# Reshaping a minibinder against an actinomycete AB hydrolase-1 protein

The target is an AB hydrolase-1 domain-containing protein from Actinomycetes, and the sequence used may be just one domain. Its site combines a β-strand available for backbone pairing, a serine-containing turn, and surrounding helices with many hydrophobic side chains.

Target sequence: MAAVLDELGLRGVAIAGHSSGGWAGIALAEQRPDLVGSLTLISAGPGLDAVRRPPLLLRALMAPPLGPLVWPLRTDAMMQRGINSMCARPVTIPGDVLDEMRGLSYRRMREFIRQNTKYLAERSAPERLAVLDVPVLVIFGAADPRYEPSLAHRYVEVAGARLELLPDVGHVPIFEAPEQTAKLLLGFVAQRT

Starting binder, 63 residues: MKSFFPFNFKFVRDIKKFLKRINDDDDVDVDDREEDDSRIFIIRSKKVPIAIIFSPSSFLSFF

Predicted complex (target, then binder):
């Protein structure tokens, strides 16, 4: 990310990220505070203790040695059902999002989970933000089944962030309430000019 | 680099639309980049530039 912003000659950028993209935004602000003027975190779980784990059988199936055999067999319908299970309302996933999900290898998926787990295990997201001098907006679905919504208040308590809990919205506000989410982001960015 | 049609995210389109209306201007540019299995949208206008990070792994729940 830093290389792209440097190539474009951009500084003080309003960074927004969904879920793990939110954690990536925090990491950018930690490493390159000159690039980041504000952060908007959308459904970014505050720490490992907020995680709502999938069923044990599914976790075991996705772990080695079976995971590498099962992963290539995932279909668009299975991926669509998985995303909808995280939502408080039915959503249609754009085909190019499904194409990107399909292109993710098992090895890359496992590496990504390991890196994110290590990142949050070292320090929670609110604790990381508390030592950064950057304005933060947190947008979180009040019905999020993946990360415990009541723990999103740690962003306010520990980091002094602004928190917007969206009623009747799950893990994916960008699909479930795209207009409402966009207005919150833009309102926040406008206030920081 | 993967298939490279403009991302058909309603969220990104709504941001672009609102910026065009609020700023009364046609200079809203959306640059779509891919880096390390993430998609990055850079939205430039007369206001502060916005970069939005999406990862396909953020949508993993049951695979």
């Amino acid at each position: 990310m830093a290389a792209v912003l440097d190539e474009l000659g951009l500084r003080g950028v309003a960074i927004a990220g969904h879920s793990s993209g939110g954690w990536a935004g925090i990491a950018l602000a930690e490493q390159r505070p000159d690039l980041v003027g504000s952060l908007t975190l959308i459904s970014a779980g505050p720490g490992l203790d907020a995680v709502r784990r999938p069923p044990l059988l599914l976790r075991a199936l996705m772990a080695p040695p079976l995971g590498p055999l099962v992963w290539p067999l995932r279909t668009d319908a299975m991926m669509q059902r998985g995303i909808n299970s995280m939502c408080a309302r039915p959503v249609t996933i754009p085909g190019d999002v499904l194409d990107e999900m399909r292109g993710l290898s098992y090895r890359r998926m496992r590496e990504f989970i390991r890196q994110n787990t290590k990142y949050l295990a070292e320090r929670s997201a609110p604790e990381r933000l508390a030592v950064l001098d950057v304005p933060v907006l947190v947008i979180f679905g009040a019905a999020d089944p993946r990360y415990e919504p009541s723990l999103a208040h740690r962003y306010v308590e520990v980091a002094g962030a602004r928190l917007e809990l969206l009623p009747d919205v799950g893990h994916v506000p960008i699909f479930e309430a795209p207009e409402q989410t966009a207005k919150l982001l833009l309102g926040f960015v406008a206030q920081r000019t | 680099m993967k298939s490279f049609f403009p991302f058909n995210f309603k969220f990104v389109r709504d941001i672009k639309k609102f910026l065009k209306r609020i700023n009364d201007d046609d200079d809203v540019d959306v640059d779509d980049r891919e880096e390390d299995d993430s998609r990055i949208f850079i939205i430039r206008s007369k206001k502060v530039p916005i970069a939005i990070i999406f990862s396909p792994s953020s949508f993993l729940s049951f695979f």

Every structure and outcome here was computed, and none was measured at the bench.

In the starting model, the binder's third strand paired with target A14, A16 and H18. Its first helix lay along target P178 to L186, and its C-terminal loop reached target S20 and the nearby helices. Below, target residues are labelled as such, and all others are the binder's.

## Step 1: F7→A/L60→F

Predicted affinity stayed level with the start. In the N-terminal loop, alanine gave up F7's packing against target D96 and V97. In the C-terminal loop, F60 kept target M109 and added target W71 and L104. The effects may have cancelled, and neither swap was kept.

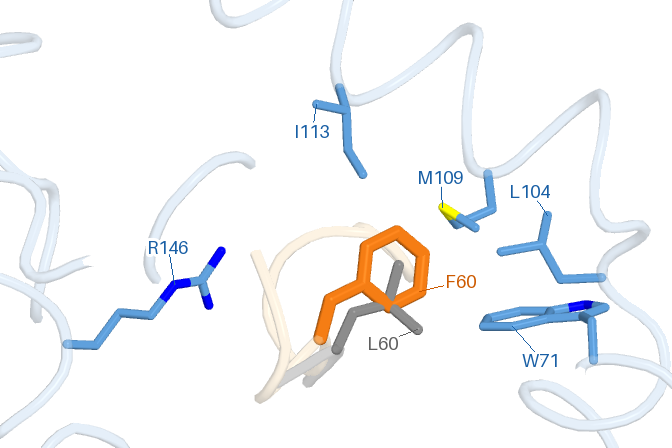
L60→F is shown near target W71, L104 and M109, with the old side chain gray, the new one orange and target residues blue. Throughout, dashed lines are the polar contacts of just the one model drawn; the text counts only contacts that most of the models share.

## Step 2: I42→F/I53→A

This pair was a predicted loss and was dropped. On the second strand, F42 reached beyond target L8 to target V4 and L5. On the third, A53 preserved the backbone pairing but lost target M1, G21 and A24. Lost packing or crowding by the ring could each be responsible.

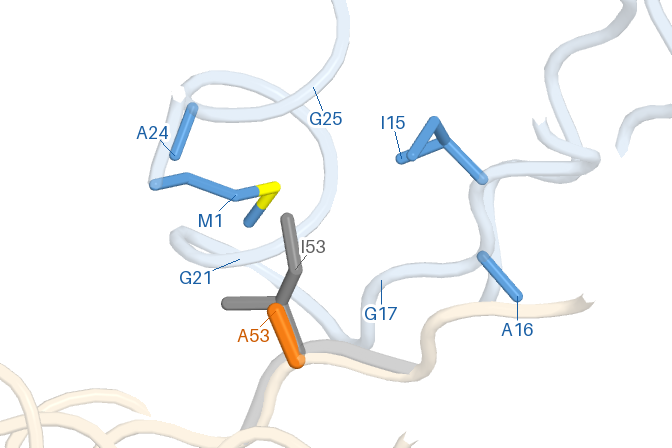
I53→A is shown beside target M1, G21 and A24.

## Step 3: E35→D/L60→M

These swaps were expected to make little difference. The shorter acid on the first strand still hydrogen-bonded to the backbone of target M1. M60 exchanged target M109 and R146 for target W71, M101 and L104, suggesting that this greasy area accepts several shapes.

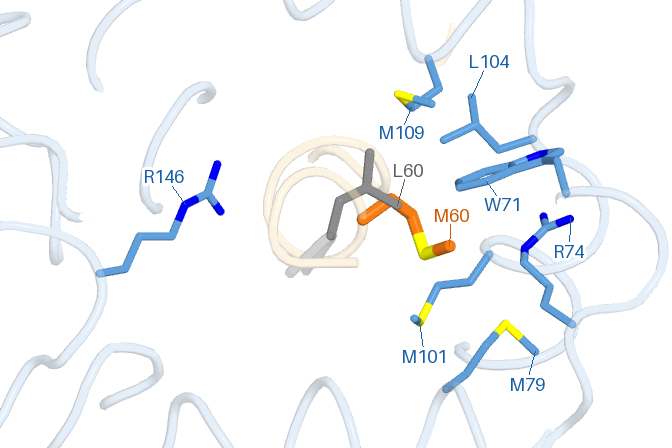
L60→M is shown among target W71, M101 and L104.

## Step 4: I42→T/F54→H

The prediction hardly moved, so the start remained the running best. Threonine still touched target L8. On the third strand, H54 replaced packing against target H18 and I174 with a hydrogen bond to target E100, while R39 lost its salt bridge to that glutamate.

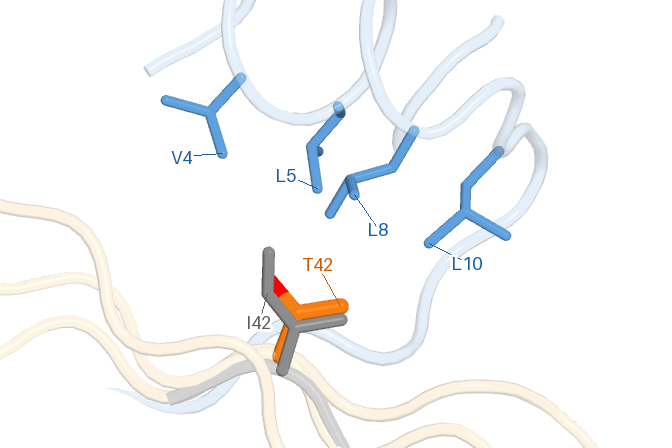
I42→T is shown facing target V4, L5, L8 and L10.

## Step 5: D14→V/P49→K

Predicted affinity was higher, and this became the running best. In the first helix, V14 traded a hydrogen bond to the backbone of target E179 for packing against target P178 and E179. K49 kept the strand pairing with target A14 and added a hydrogen bond to the backbone of target R11.

Valine offers a nonpolar surface to a proline ring, and removing a proline from a strand frees a backbone NH. Either could have helped, but they were not tested apart.

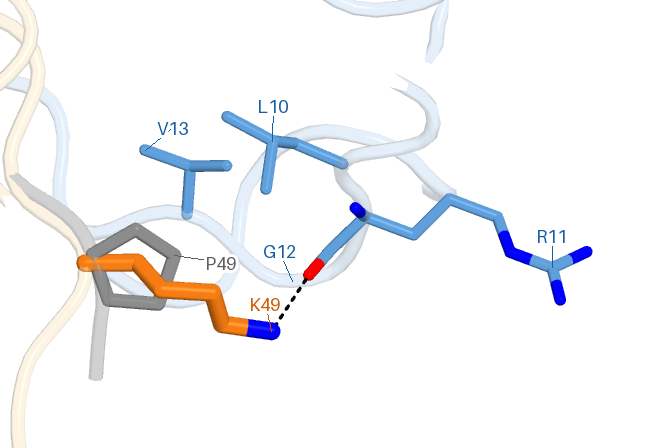
P49→K is shown alongside target L10, R11 and V13.

## Step 6: R33→L/E34→S

No clear change was predicted. The first strand lost R33's salt bridge to target E7, but also removed E34's negative charge from beside target E100. An attraction and a repulsion may have disappeared together.

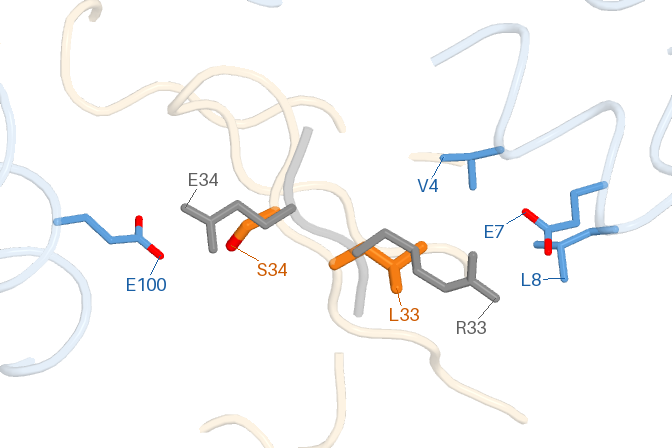
R33→L/E34→S is shown with target V4, E7 and E100.

## Step 7: S55→N/S58→D

These C-terminal loop swaps brought a predicted gain and were carried forward. S55 had only grazed target S20, whereas N55 rested against target F112. S58 had hydrogen-bonded to target S20 and the backbone of target H18, while D58 bonded to and packed against both target S19 and S20.

A carboxylate is a good acceptor for serine hydroxyls and backbone NH groups, which may explain the fit, although the gain belongs to the pair.

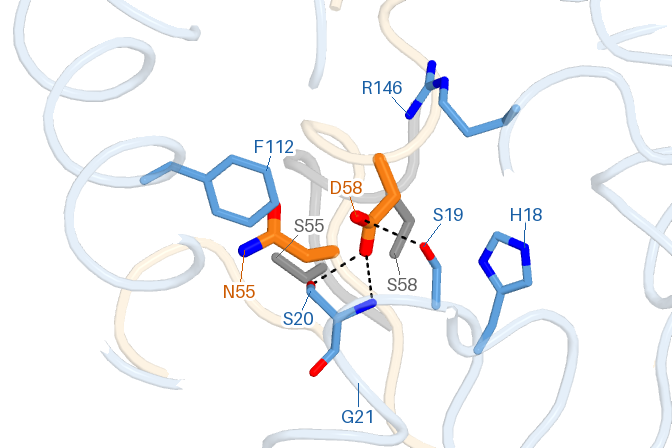
S55→N/S58→D is shown around target S19, S20 and F112.

## Step 8: F7→L/F62→S

Predicted affinity matched the new running best. L7 lost steady contact with target D96, V97 and E100. Near the C-terminus, S62 touched target G82 where the ring had met target M62, W71 and M109. The contacts don't explain why losing both rings cost so little.

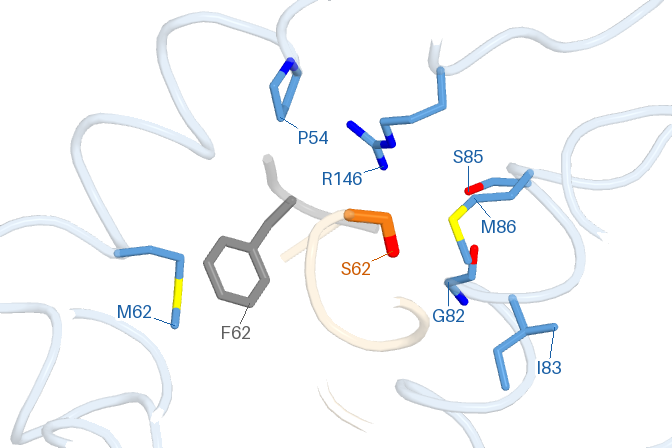
F62→S is shown near target M62, G82 and S85.

## Step 9: F11→Y/I42→W

The result was a large predicted loss, and both swaps were discarded. In the first helix, F11 had nestled among target I174, P178, T181 and A182, but Y11 sat against target D96 and V97 instead. Its hydroxyl may have been unwelcome in that mostly nonpolar pocket. W42 added target M1, V4 and L5, though its bulk could also have disturbed the fit.

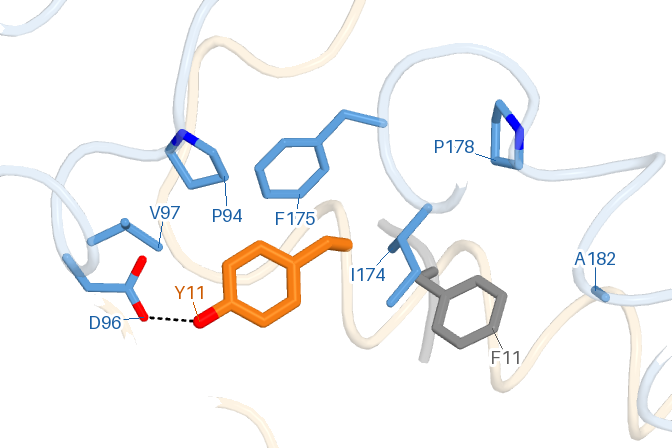
F11→Y is shown with target D96, V97, I174 and P178.

## Step 10: K2→E/F9→Y

This N-terminal pair was neutral in the prediction. Position 2 had no lasting contact before or after. Y9 left target I174 and F175 for target V97 and a hydrogen bond to target E100, possibly an even trade.

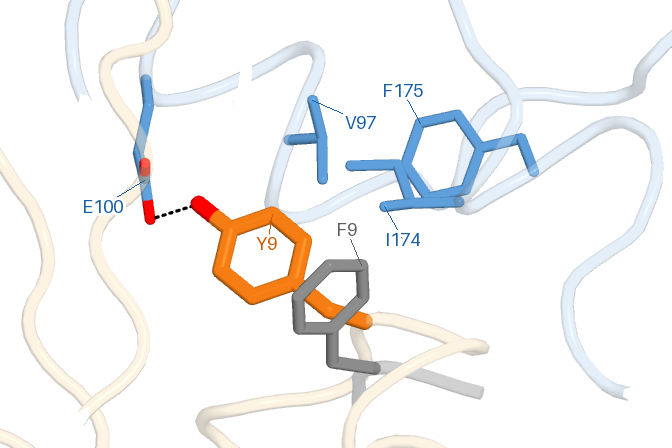
F9→Y is shown with target V97, E100, I174 and F175.

## Step 11: N8→Y/F18→E

Expected binding was about the same. Loop residue 8 exchanged a backbone hydrogen bond to target D96 for packing against target I174. In the helix, E18 lost target E179 and A182 but retained target K183 and L186, so a ring there appeared dispensable.

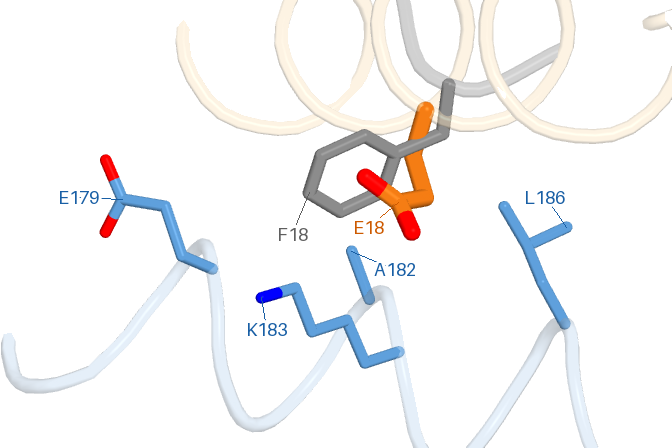
F18→E is shown along target E179, A182, K183 and L186.

## Step 12: K49→R/F59→I

Neither a gain nor a loss was predicted. R49 kept the pairing with target A14 but lost the bond to target R11. In the C-terminal loop, I59 kept target I83 and M101, gained target V172, and let go of target H18, V97 and F175. A smaller hydrophobe apparently sufficed.

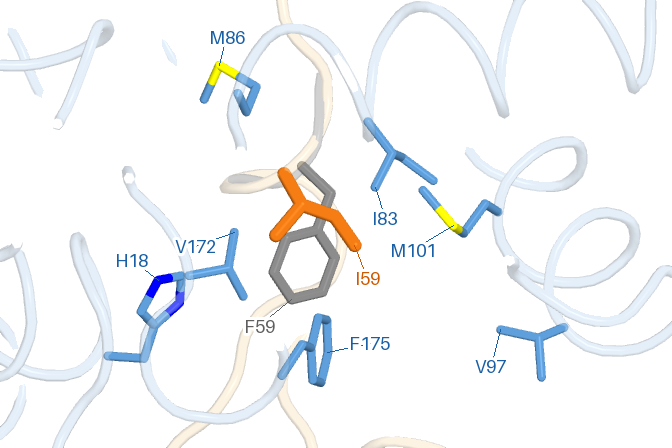
F59→I is shown among target I83, M101 and V172.

## Step 13: I50→L/F63→L

Predicted affinity held steady. On the third strand, L50 settled against target A14 and L185, which isoleucine had only brushed. The terminal L63 lost F63's packing against target F112 and I113 and found no stable replacement.

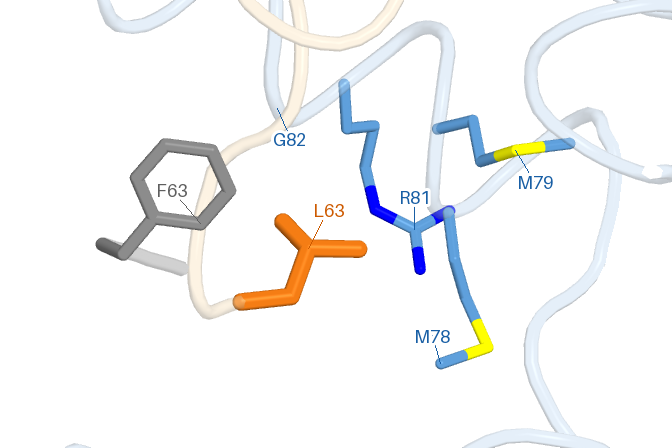
F63→L is shown near target M78, M79, R81 and G82, with the old binder laid onto the new pose.

## Step 14: I15→R/D37→H

These swaps were expected to hurt badly and were not kept. Helix residue I15 had packed against target L186, while R15 held no steady contact, and nearby F9 and K10 lost packing too. Loop residue H37 replaced a salt bridge to target R108 with a hydrogen bond and packing. A charge on the helix's hydrophobic face is a plausible cause, but so is the missing ion pair.

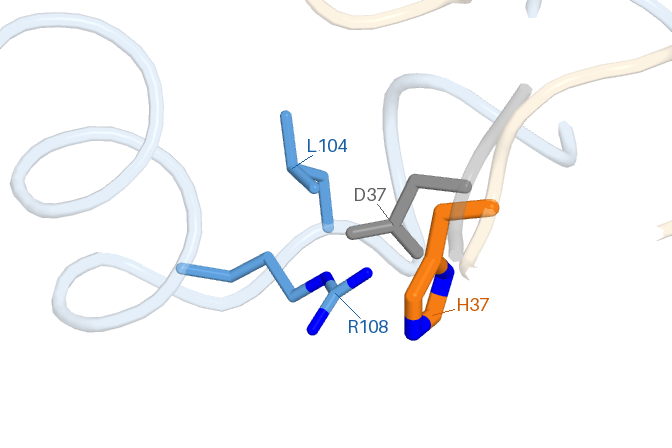
D37→H is shown beside target L104 and R108.

## Step 15: K2→Y/F63→L

The prediction was essentially unchanged. Y2 made no lasting contact, and this time L63 stayed against target F112 and I113. With similar outcomes whether that leucine was docked or loose, the last residue probably contributed little.

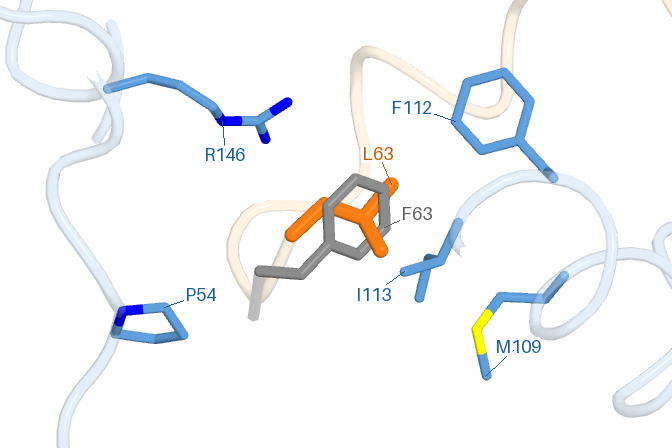
F63→L is shown next to target F112 and I113.

## Step 16: R33→M/S61→R

Modelled affinity was on a par with the running best. M33 replaced the salt bridge to target E7 with nonpolar contact to target V4. In the C-terminal loop, R61 lay against target G82 and M86 as serine had, finding no new partner for its charge.

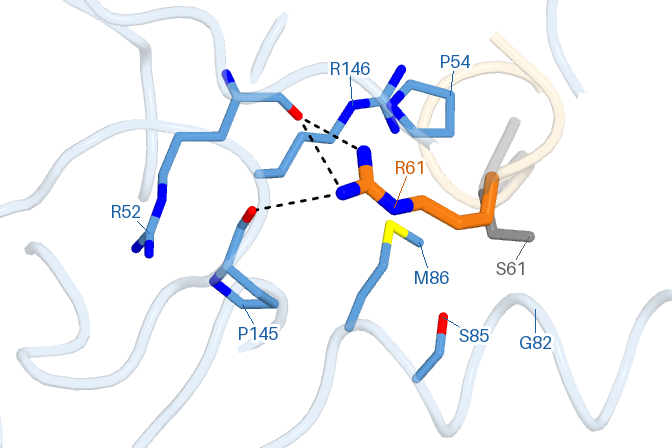
S61→R is shown near target G82, S85 and M86.

## Step 17: K49→N/F63→Y

This pair was expected neither to help nor to hurt. N49 lost target L10, R11 and V13 but kept the backbone pairing with target A14, suggesting that lysine itself was not essential. Y63 retained target F112 and I113 and added target R146.

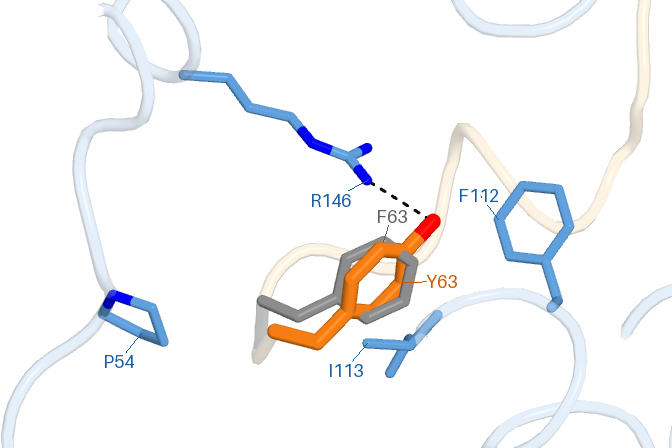
F63→Y is shown with target F112, I113 and R146.

## Step 18: K2→Y/F11→A

Predicted affinity was lower, so the running best stood. A11 reached only target I174, giving up target P178, T181 and A182. Because K2→Y made no steady contact and had been tolerated in step 15, removal of the F11 ring is the likely cause.

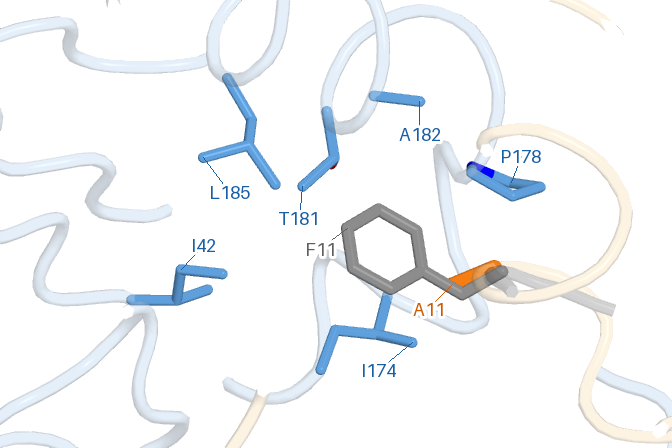
F11→A is shown facing target I174, P178, T181 and A182.

## The design with D14→V/P49→K/S55→N/S58→D

The best design overall carried the swaps from steps 5 and 7. It had higher predicted affinity than the start and a confidently modelled interface.

Final sequence: MKSFFPFNFKFVRVIKKFLKRINDDDDVDVDDREEDDSRIFIIRSKKVKIAIIFNPSDFLSFF

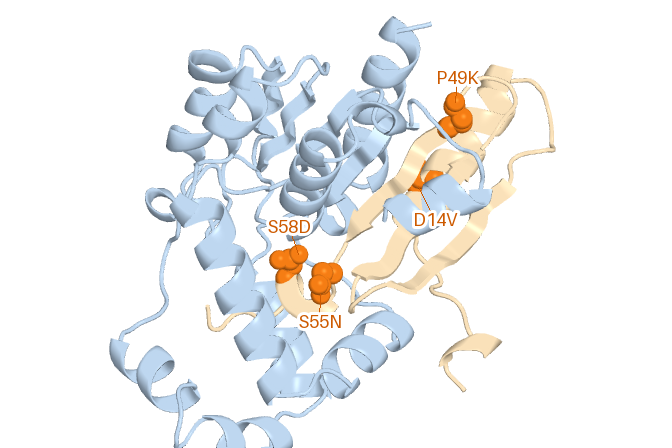
The final complex is shown with the target pale blue, the binder pale orange and the changed side chains as orange spheres.

## What this target wants from a binder

The predictions favored a hydrophobic helix face against target I174 to L186, with phenylalanine at binder position 11 and aliphatic residues at 14 and 15. Beside it, binder positions 49, 51 and 53 supplied the strand pairing. The favored design had isoleucine at 53, while lysine, arginine and asparagine were all accommodated at 49.

In the C-terminal loop, the predictions favored N55 together with D58, whose acid met target S19 and S20. Positions 59 and 60 accepted alternative hydrophobes, and both ends of the chain were forgiving.

The swaps to avoid, bearing in mind that each came in a pair, were tyrosine or alanine at 11, arginine at 15, histidine for the acid at 37 facing target R108, aromatics at 42, and alanine at 53.